# Fitting a minibinder to a response regulator domain

How can a small helical protein grip a surface that mixes oil with charge? On this response regulatory domain-containing protein from Candidatus Portnoybacteria, hydrophobic side chains lie among carboxylates and polar groups. A partner has to cover the former while compensating the latter for any water they lose. All the structures and changes in binding described here are computed, not measured.

Target sequence: MIKILFVEDEPNHIEIYRTKLMQEGFDFVAAKTGEEAIPMIKVEKPDLILLDILLPGEKNGIDVLIKLKEDSTTKNIPIIVFTNFDEKEFREQASDLGANDFVLKSNVTPGQMVKKIREALGQKAEK

Starting binder, 91 residues: GRRERLRRRIEIYFLDKRIERLAIKYLRENKGIDFDNEEEYEFMQRVLRRIRRSLRIEENFEKWAPMSDEELAKVVKRKVDEYYEEYLRRQ

Backbone model:
């Protein structure tokens, strides 16, 4: 079963996406801080990561992205930045660091987000 | 400069997040909206957009940001009720 990790601190968004992704046949785990996300990725070994930029604690989403792309065991996991914080500098940073997509939560329904997740997973499968 | 603009953008984002959380809580607890389906999710998004336009969060940041969650919840509740009543009349 394909496993999605959602790095998101807002419980309502976690619940909305947990319900939808499980209905679509995905396994689902969530991390509420950047500090939680990194060790959780090592343990859970998700097939794709949805990553918010503004997270509580010391590590924001860009910090997480840097760490994941530096580590050979995690750098090939597809990452979609999934946020409502649309600042050009962060969008450019995410792209430069190798995020597969940058998606505004307000621009998609959960069903549309599933399509984007499947697209990103399909790109990884095309070696 | 650039640092000050980014700081304000982040502050606006967190104020918007406070407003969103209060609106979602009210919709769930008092209107029975349970975001299990696309229609209710889209309705929630429309409500949030209307609240954002009505409050003009960026332009009126200094008005809303100092409010406690209790004070801000009263404003949000009123806006949700106004829009929800309009929605029901169209049914």
């Amino acid at each position: 079963m394909i496993k999605i990790l959602f790095v998101e601190d807002e419980p309502n968004h976690i619940e909305i996406y947990r319900t939808k992704l499980m209905q679509e046949g995905f396994d689902f785990v969530a991390a509420k801080t950047g500090e939680e996300a990194i060790p959780m990725i090592k343990v859970e070994k998700p097939d794709l990561i949805l990553l918010d930029i503004l997270l509580p604690g010391e590590k924001n989403g860009i910090d997480v992205l840097i760490k994941l792309k530096e580590d050979s065991t995690t750098k090939n996991i597809p990452i979609i930045v999934f946020t409502n914080f649309d600042e050009k500098e962060f969008r450019e940073q995410a792209s430069d660091l190798g995020a597969n997509d940058f998606v505004l939560k307000s621009n998609v329904t959960p069903g549309q987000m599933v399509k984007k997740i499947r697209e990103a997973l399909g790109q990884k499968a095309e070696k | 400069g650039r640092r000050e603009r980014l700081r304000r953008r982040i502050e606006i984002y967190f104020l918007d997040k406070r407003i969103e959380r209060l609106a979602i809580k009210y919709l769930r607890e008092n209107k029975g909206i349970d975001f299990d389906n696309e229609e209710e999710y889209e309705f929630m998004q429309r409500v949030l957009r209307r609240i954002r336009r009505s409050l003009r969060i960026e332009e009126n940041f200094e008005k809303w940001a100092p409010m406690s969650d209790e004070e801000l919840a009263k404003v949000v509740k009123r806006k949700v009720d106004e829009y929800y009543e309009e929605y029901l009349r169209r049914q």

The binder's first helix runs past the target's Glu89, Phe85, Leu54 and Asn12. A loop then passes the target's Ile16, and the second helix meets its Thr109 and Pro110. Each round mutates the best design so far and is compared with it.

1. What happens to binding in the D36A variant? Prediction: it likely goes up. In the binder's loop, Asp36 only grazes the target's Thr19, while alanine lightly touches both Thr19 and Gln23. Such faint contacts explain little, though removing a charge with no evident partner may make the loop easier to bring against the target. D36A is carried forward.

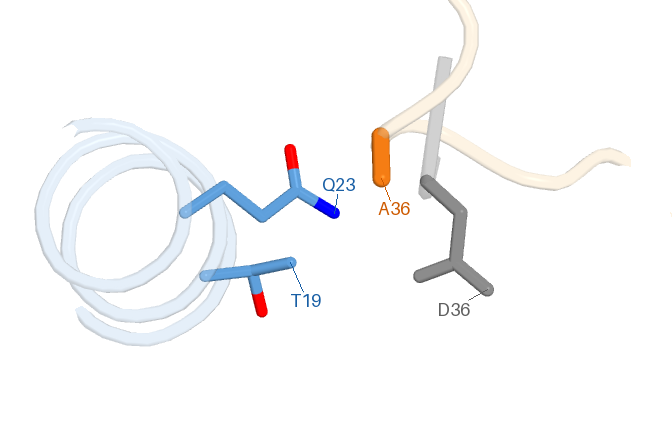
D36A beside the target's Thr19 and Gln23, with the old side chain gray, the new one orange and target residues blue. In every panel, a dashed line is a polar contact in that particular model; only those that persist from model to model count as bonds in the text.

2. Does R2E+E42G gain or lose affinity for the target? Prediction: neither, affinity is about unchanged. At the start of the first helix, a glancing contact between Arg2 and the target's Glu89 gives way to two neighbouring negative charges. In the second helix, glycine gives up Glu42's packing against the target's Thr109. Both sound costly, so these positions may contribute little. Neither mutation is kept.

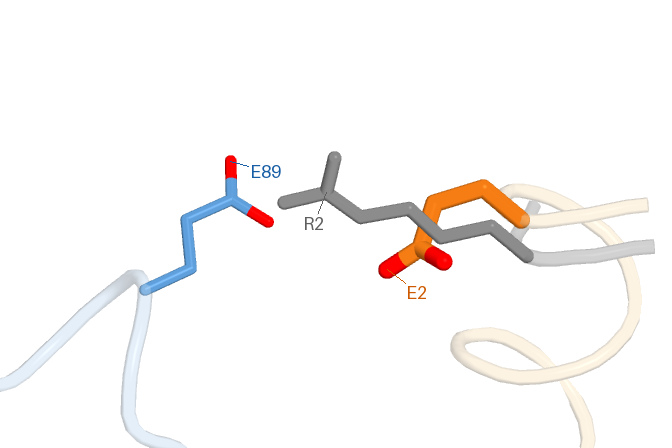
R2E near the target's Glu89.

3. Which binds more strongly, E20Q or the best design so far? Prediction: the best design so far. Glu20, in the binder's first helix, hydrogen bonds to the target's His13. Glutamine loses that bond and merely brushes the target's Asn84. The binder's Lys17 gains a salt bridge to the target's Asp52, apparently too little compensation. A carboxylate seems to suit the histidine better than a neutral amide.

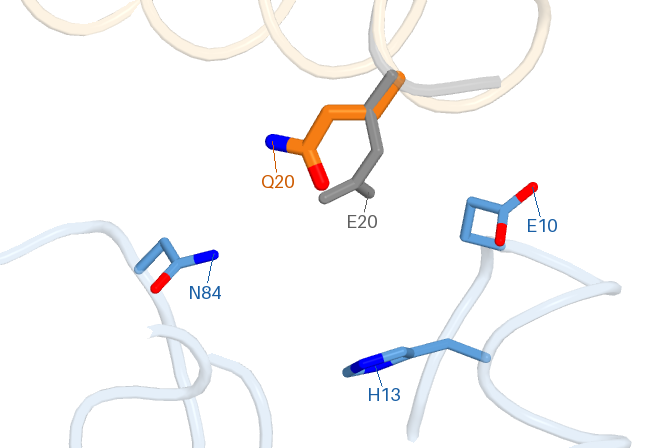
E20Q with the target's Glu10, His13 and Asn84.

4. After E20P, does the binder attach better than before? Prediction: no, it attaches less well. Proline rests against the target's His13 without the hydrogen bond, and it tends to distort helices. The binder shifts: its Ile10 leaves the target's Leu54 and Phe85, and its Arg9 loses the salt bridge to Glu87. Other binder residues pick up contacts with Phe85 and Glu87, but its Asp16 lands near the target's like-charged Asp52.

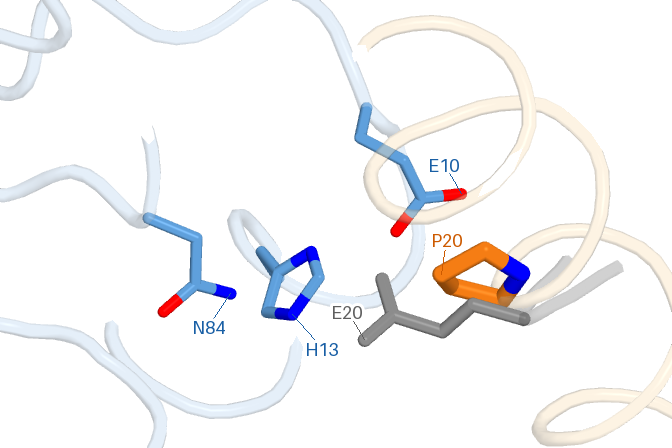
E20P with the target's Glu10, His13 and Asn84.

5. How does Y13F rate as a change to binding? Prediction: harmful, most likely. Tyr13, in the binder's first helix, packs against the target's Leu54, Asn84 and Phe85, and so does phenylalanine. The contacts therefore leave the loss unexplained. The missing hydroxyl may suit the polar edge of this patch, but that is an inference.

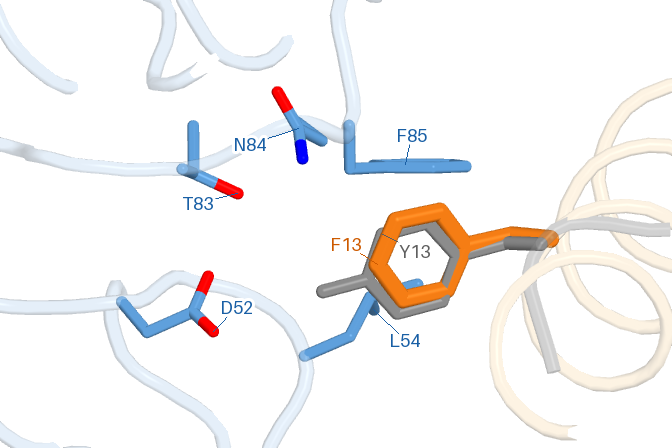
Y13F among the target's Asp52, Leu54, Thr83, Asn84 and Phe85.

6. Does I24M+Y41A bind less or more avidly than the best design so far? Prediction: more avidly. In the first helix, methionine keeps isoleucine's packing against the target's Asn12. In the second, alanine loses tyrosine's contact with the target's Ile16 but keeps Thr109 and Pro110. New polar links appear: binder Glu20 to target Asn84, binder Glu38 to target Lys20, and binder Gln45 to the backbone of target Lys105. Removing the bulky ring may let the helices settle closer, although neither mutation is tested alone. Both are carried forward.

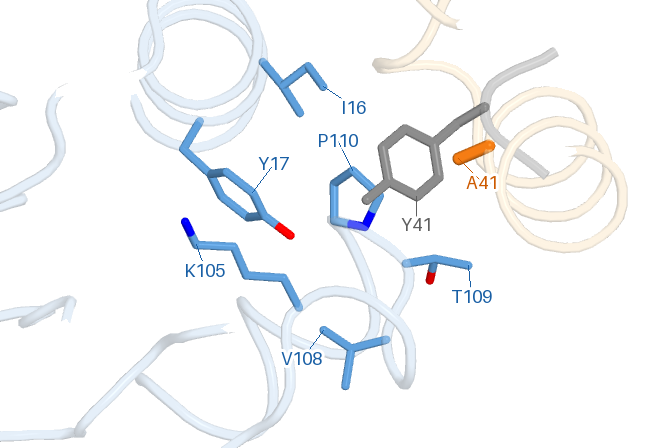
Y41A with the target's Ile16, Tyr17, Lys105, Val108, Thr109 and Pro110.

7. What does E42L+R52K do to binding? Prediction: it likely goes down. Both sit in the second helix. Leucine packs against the target's Thr109 as glutamate does, while lysine loses arginine's faint contacts with the target's Asn84 and Ser106. The binder's Glu20 also loses its bond to Asn84, and its Gln45 leaves Ser106. These losses may explain the decline, but cannot be pinned on either mutation.

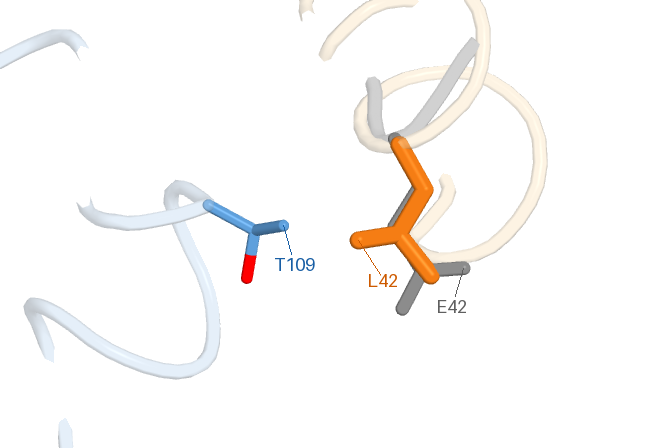
E42L beside the target's Thr109.

8. Is affinity gained or lost with R5A+R21H+E42D? Prediction: it is lost, by a large margin. The variant cannot be placed reliably on the target, so its contacts are unknown. Beforehand, the binder's Arg5 skims the target's Glu89, Arg21 forms a salt bridge with Glu10, and Glu42 rests on Thr109. Losing that bridge is a plausible cause, since histidine is shorter and mostly uncharged, but the three mutations cannot be separated.

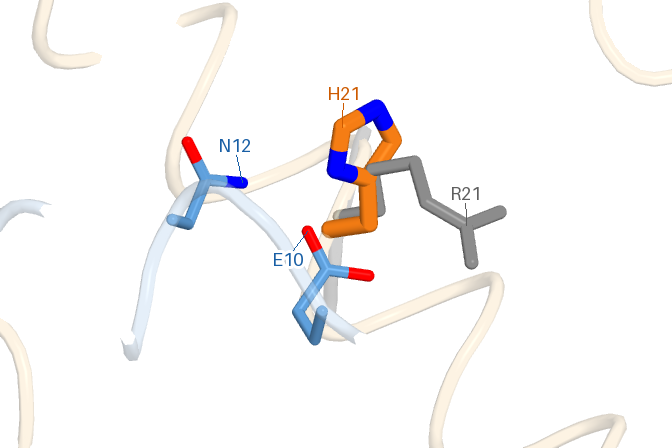
R21H near the target's Glu10 and Asn12, with the variant laid onto the earlier design's pose.

9. Set F35L against the best design so far: which binds more strongly? Prediction: the best design so far, by a wide margin. Either residue in the binder's loop packs against the target's Ile16. With leucine, however, binder Glu20 loses target Asn84, binder Glu38 loses its salt bridge to Lys20, and binder Ala41 leaves Thr109. With these particular neighbours, the ring may help position the surrounding interface.

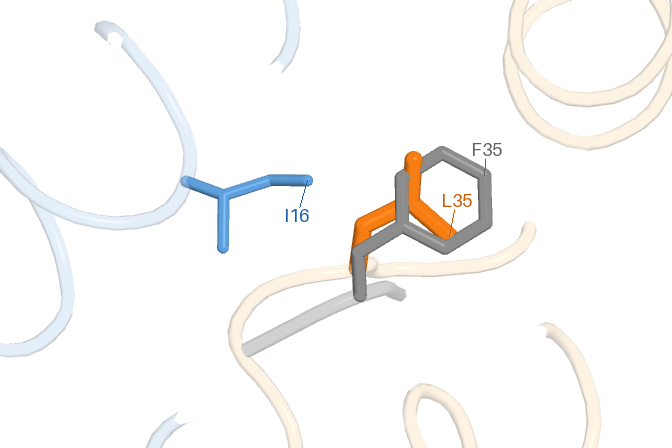
F35L beside the target's Ile16.

10. Does the binder attach better after R5Q+Y13M+R21N? Prediction: no, less well. Along the first helix, Gln5 has no lasting target contact, and Met13 keeps the target's Asn84 and Phe85 but loses Leu54. Asn21 hydrogen bonds to the target's Glu10 in place of a salt bridge. The binder's Lys17 gains bridges to Glu8 and Asp52, yet its Ile10 leaves Leu54, Glu20 loses His13, and Glu38 loses Lys20. Poorer coverage of Leu54 and weaker charge pairing at Glu10 may both contribute.

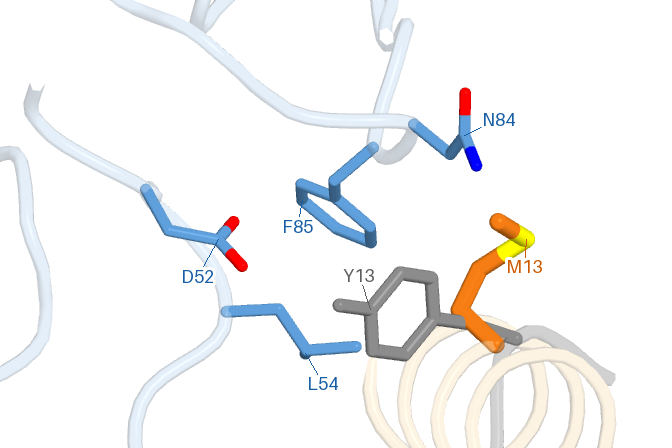
Y13M among the target's Asp52, Leu54, Asn84 and Phe85.

11. How should we rate L6I+F35L for binding? Prediction: very harmful, most likely. In the first helix, Leu6 packs against the target's Phe90, whereas isoleucine just brushes Glu89. Leu35 still meets the target's Ile16, but the binder's Gln45 loses both the Lys105 backbone and Ser106. F35L alone gives a large predicted drop in this same design, so L6I need not be responsible.

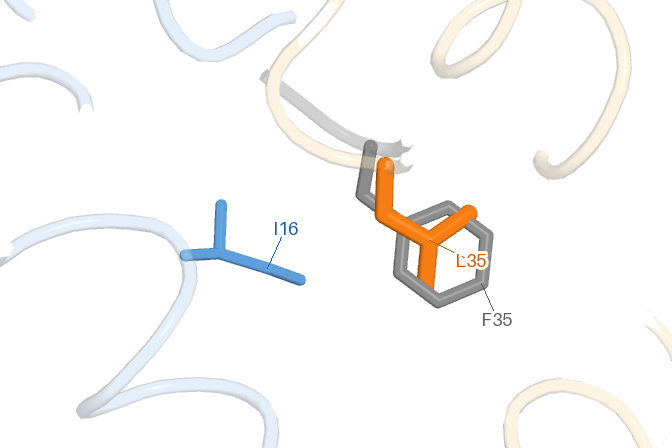
F35L with the target's Ile16.

12. Is I10E+R49I a less or more avid binder than the best design so far? Prediction: much less avid. Glutamate takes isoleucine's place in the first helix, against the target's Leu54 and Phe85. In the second helix, Ile49 drops arginine's slight contact with the target's Ser106. Pressing a carboxylate against hydrophobic groups costs it water and offers no partner in return, making I10E the likelier cause, though it is not tested alone.

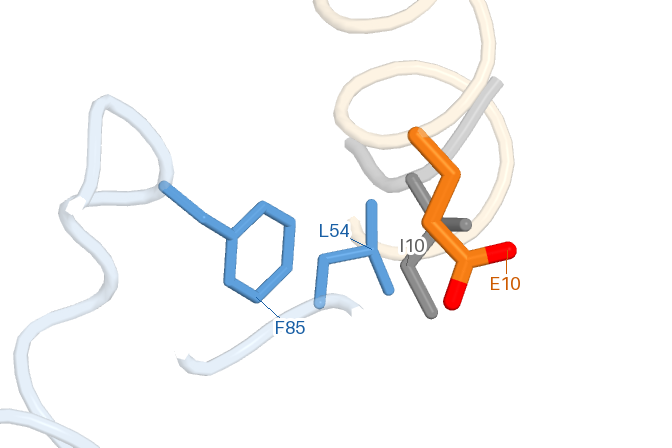
I10E against the target's Leu54 and Phe85.

13. Where does binding go with K25N+F35L+E38D? Prediction: it likely goes up. In the first helix, Lys25 has no stable target contact, whereas asparagine hydrogen bonds to the target's Asn12. Leu35 keeps the loop on Ile16. In the second helix, the shorter Asp38 loses the salt bridge to the target's Lys20 but retains hydrogen bonds to Thr109 and the Gly111 backbone, and its packing moves from Gly111 to Thr109. Given F35L's poor showing alone, one or both companions apparently offset it or change how it fits. All three are carried forward.

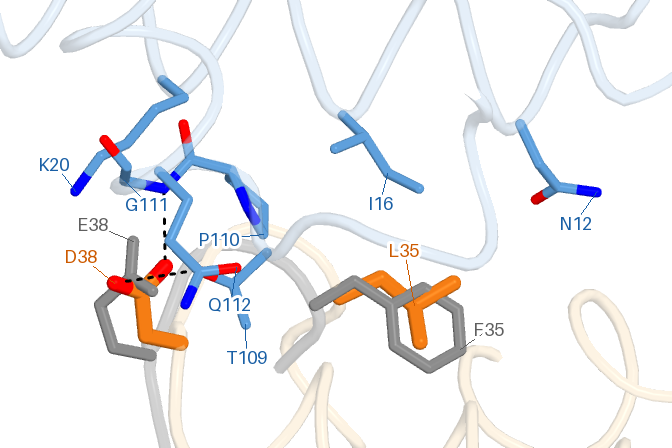
E38D and F35L with the target's Asn12, Ile16, Lys20, Thr109, Pro110, Gly111 and Gln112.

14. Does R9K+E42R gain affinity or lose it? Prediction: neither, it stays about level. Lysine in the first helix preserves arginine's packing and salt bridge with the target's Glu87. Arg42 rests on the target's Thr109 as glutamate does, suggesting that this contact depends little on charge. The pair is not kept.

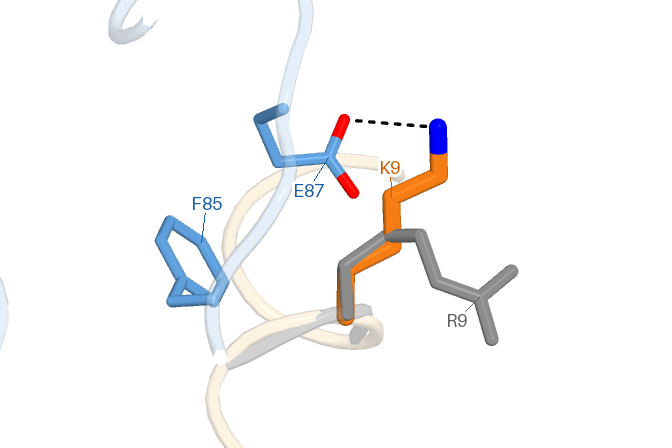
R9K near the target's Phe85 and Glu87.

15. Which is the stronger binder, L6I+R9K+E42R or the best design so far? Prediction: they look equivalent. Lys9 and Arg42 again hold the target's Glu87 and Thr109, while Ile6 trades packing against Phe90 for a light touch on Glu89. L6I is the only difference from the previous round, so the Phe90 contact seems dispensable here. None of the three is kept.

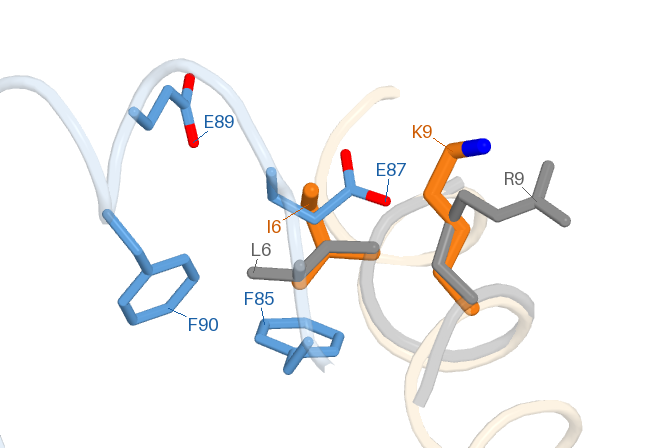
R9K and L6I with the target's Phe85, Glu87, Glu89 and Phe90.

16. Does L6I+R28K make the binder attach better? Prediction: no, about as before. This time Ile6 leaves the target's Phe90 to pack against Glu87. Further along the first helix, lysine maintains arginine's hydrogen bond to the target's Asn12, so either donor appears adequate. Neither mutation is kept.

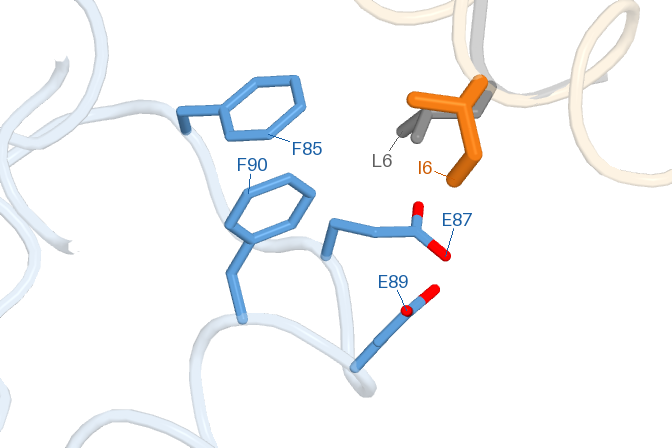
L6I with the target's Phe85, Glu87, Glu89 and Phe90.

The best design overall comes from round 13 and carries I24M+K25N+F35L+D36A+E38D+Y41A. It is predicted to bind far better than the starting design, with a confidently modelled interface.

Final sequence: GRRERLRRRIEIYFLDKRIERLAMNYLRENKGIDLANDEEAEFMQRVLRRIRRSLRIEENFEKWAPMSDEELAKVVKRKVDEYYEEYLRRQ

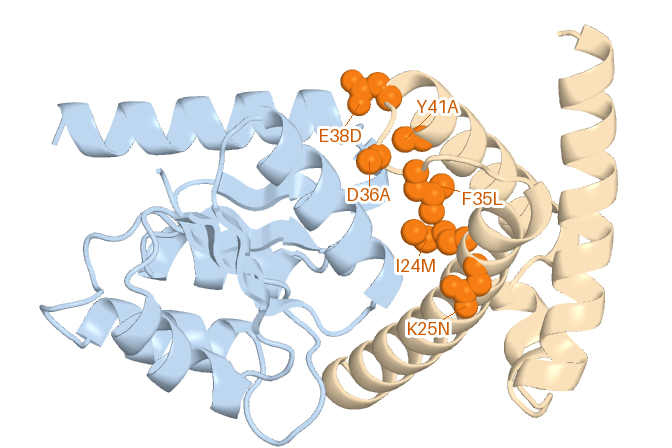
The whole final complex, with the target pale blue, the binder pale orange and side chains that differ from the start as orange spheres.

What does this target want from a binder? The predictions favor covering its Leu54 and Phe85 with the binder's hydrophobic Ile10 and Tyr13, hydroxyl included, with Phe14 also on Leu54. Around that patch, they favor positive side chains at binder positions 9, 17 and 21, facing the target's Glu87, Asp9 and Glu10, although the Arg21 bridge is not evident in the final model. Binder Glu20 suits the target's His13, while binder Met24, Asn25 and a donor at position 28 gather around its Asn12.

In the loop and second helix, the favored combination puts a hydrophobic residue at binder position 35 against the target's Ile16, alanines at 36 and 41 against Thr19 and Pro110, and a carboxylate at 38 beside Thr109 and the Gly111 backbone. Binder positions 2, 6 and 42 look more forgiving. The predictions argue against a charge on the hydrophobic patch, glutamine or proline at position 20, and leucine at 35 without the accompanying changes at 25 and 38.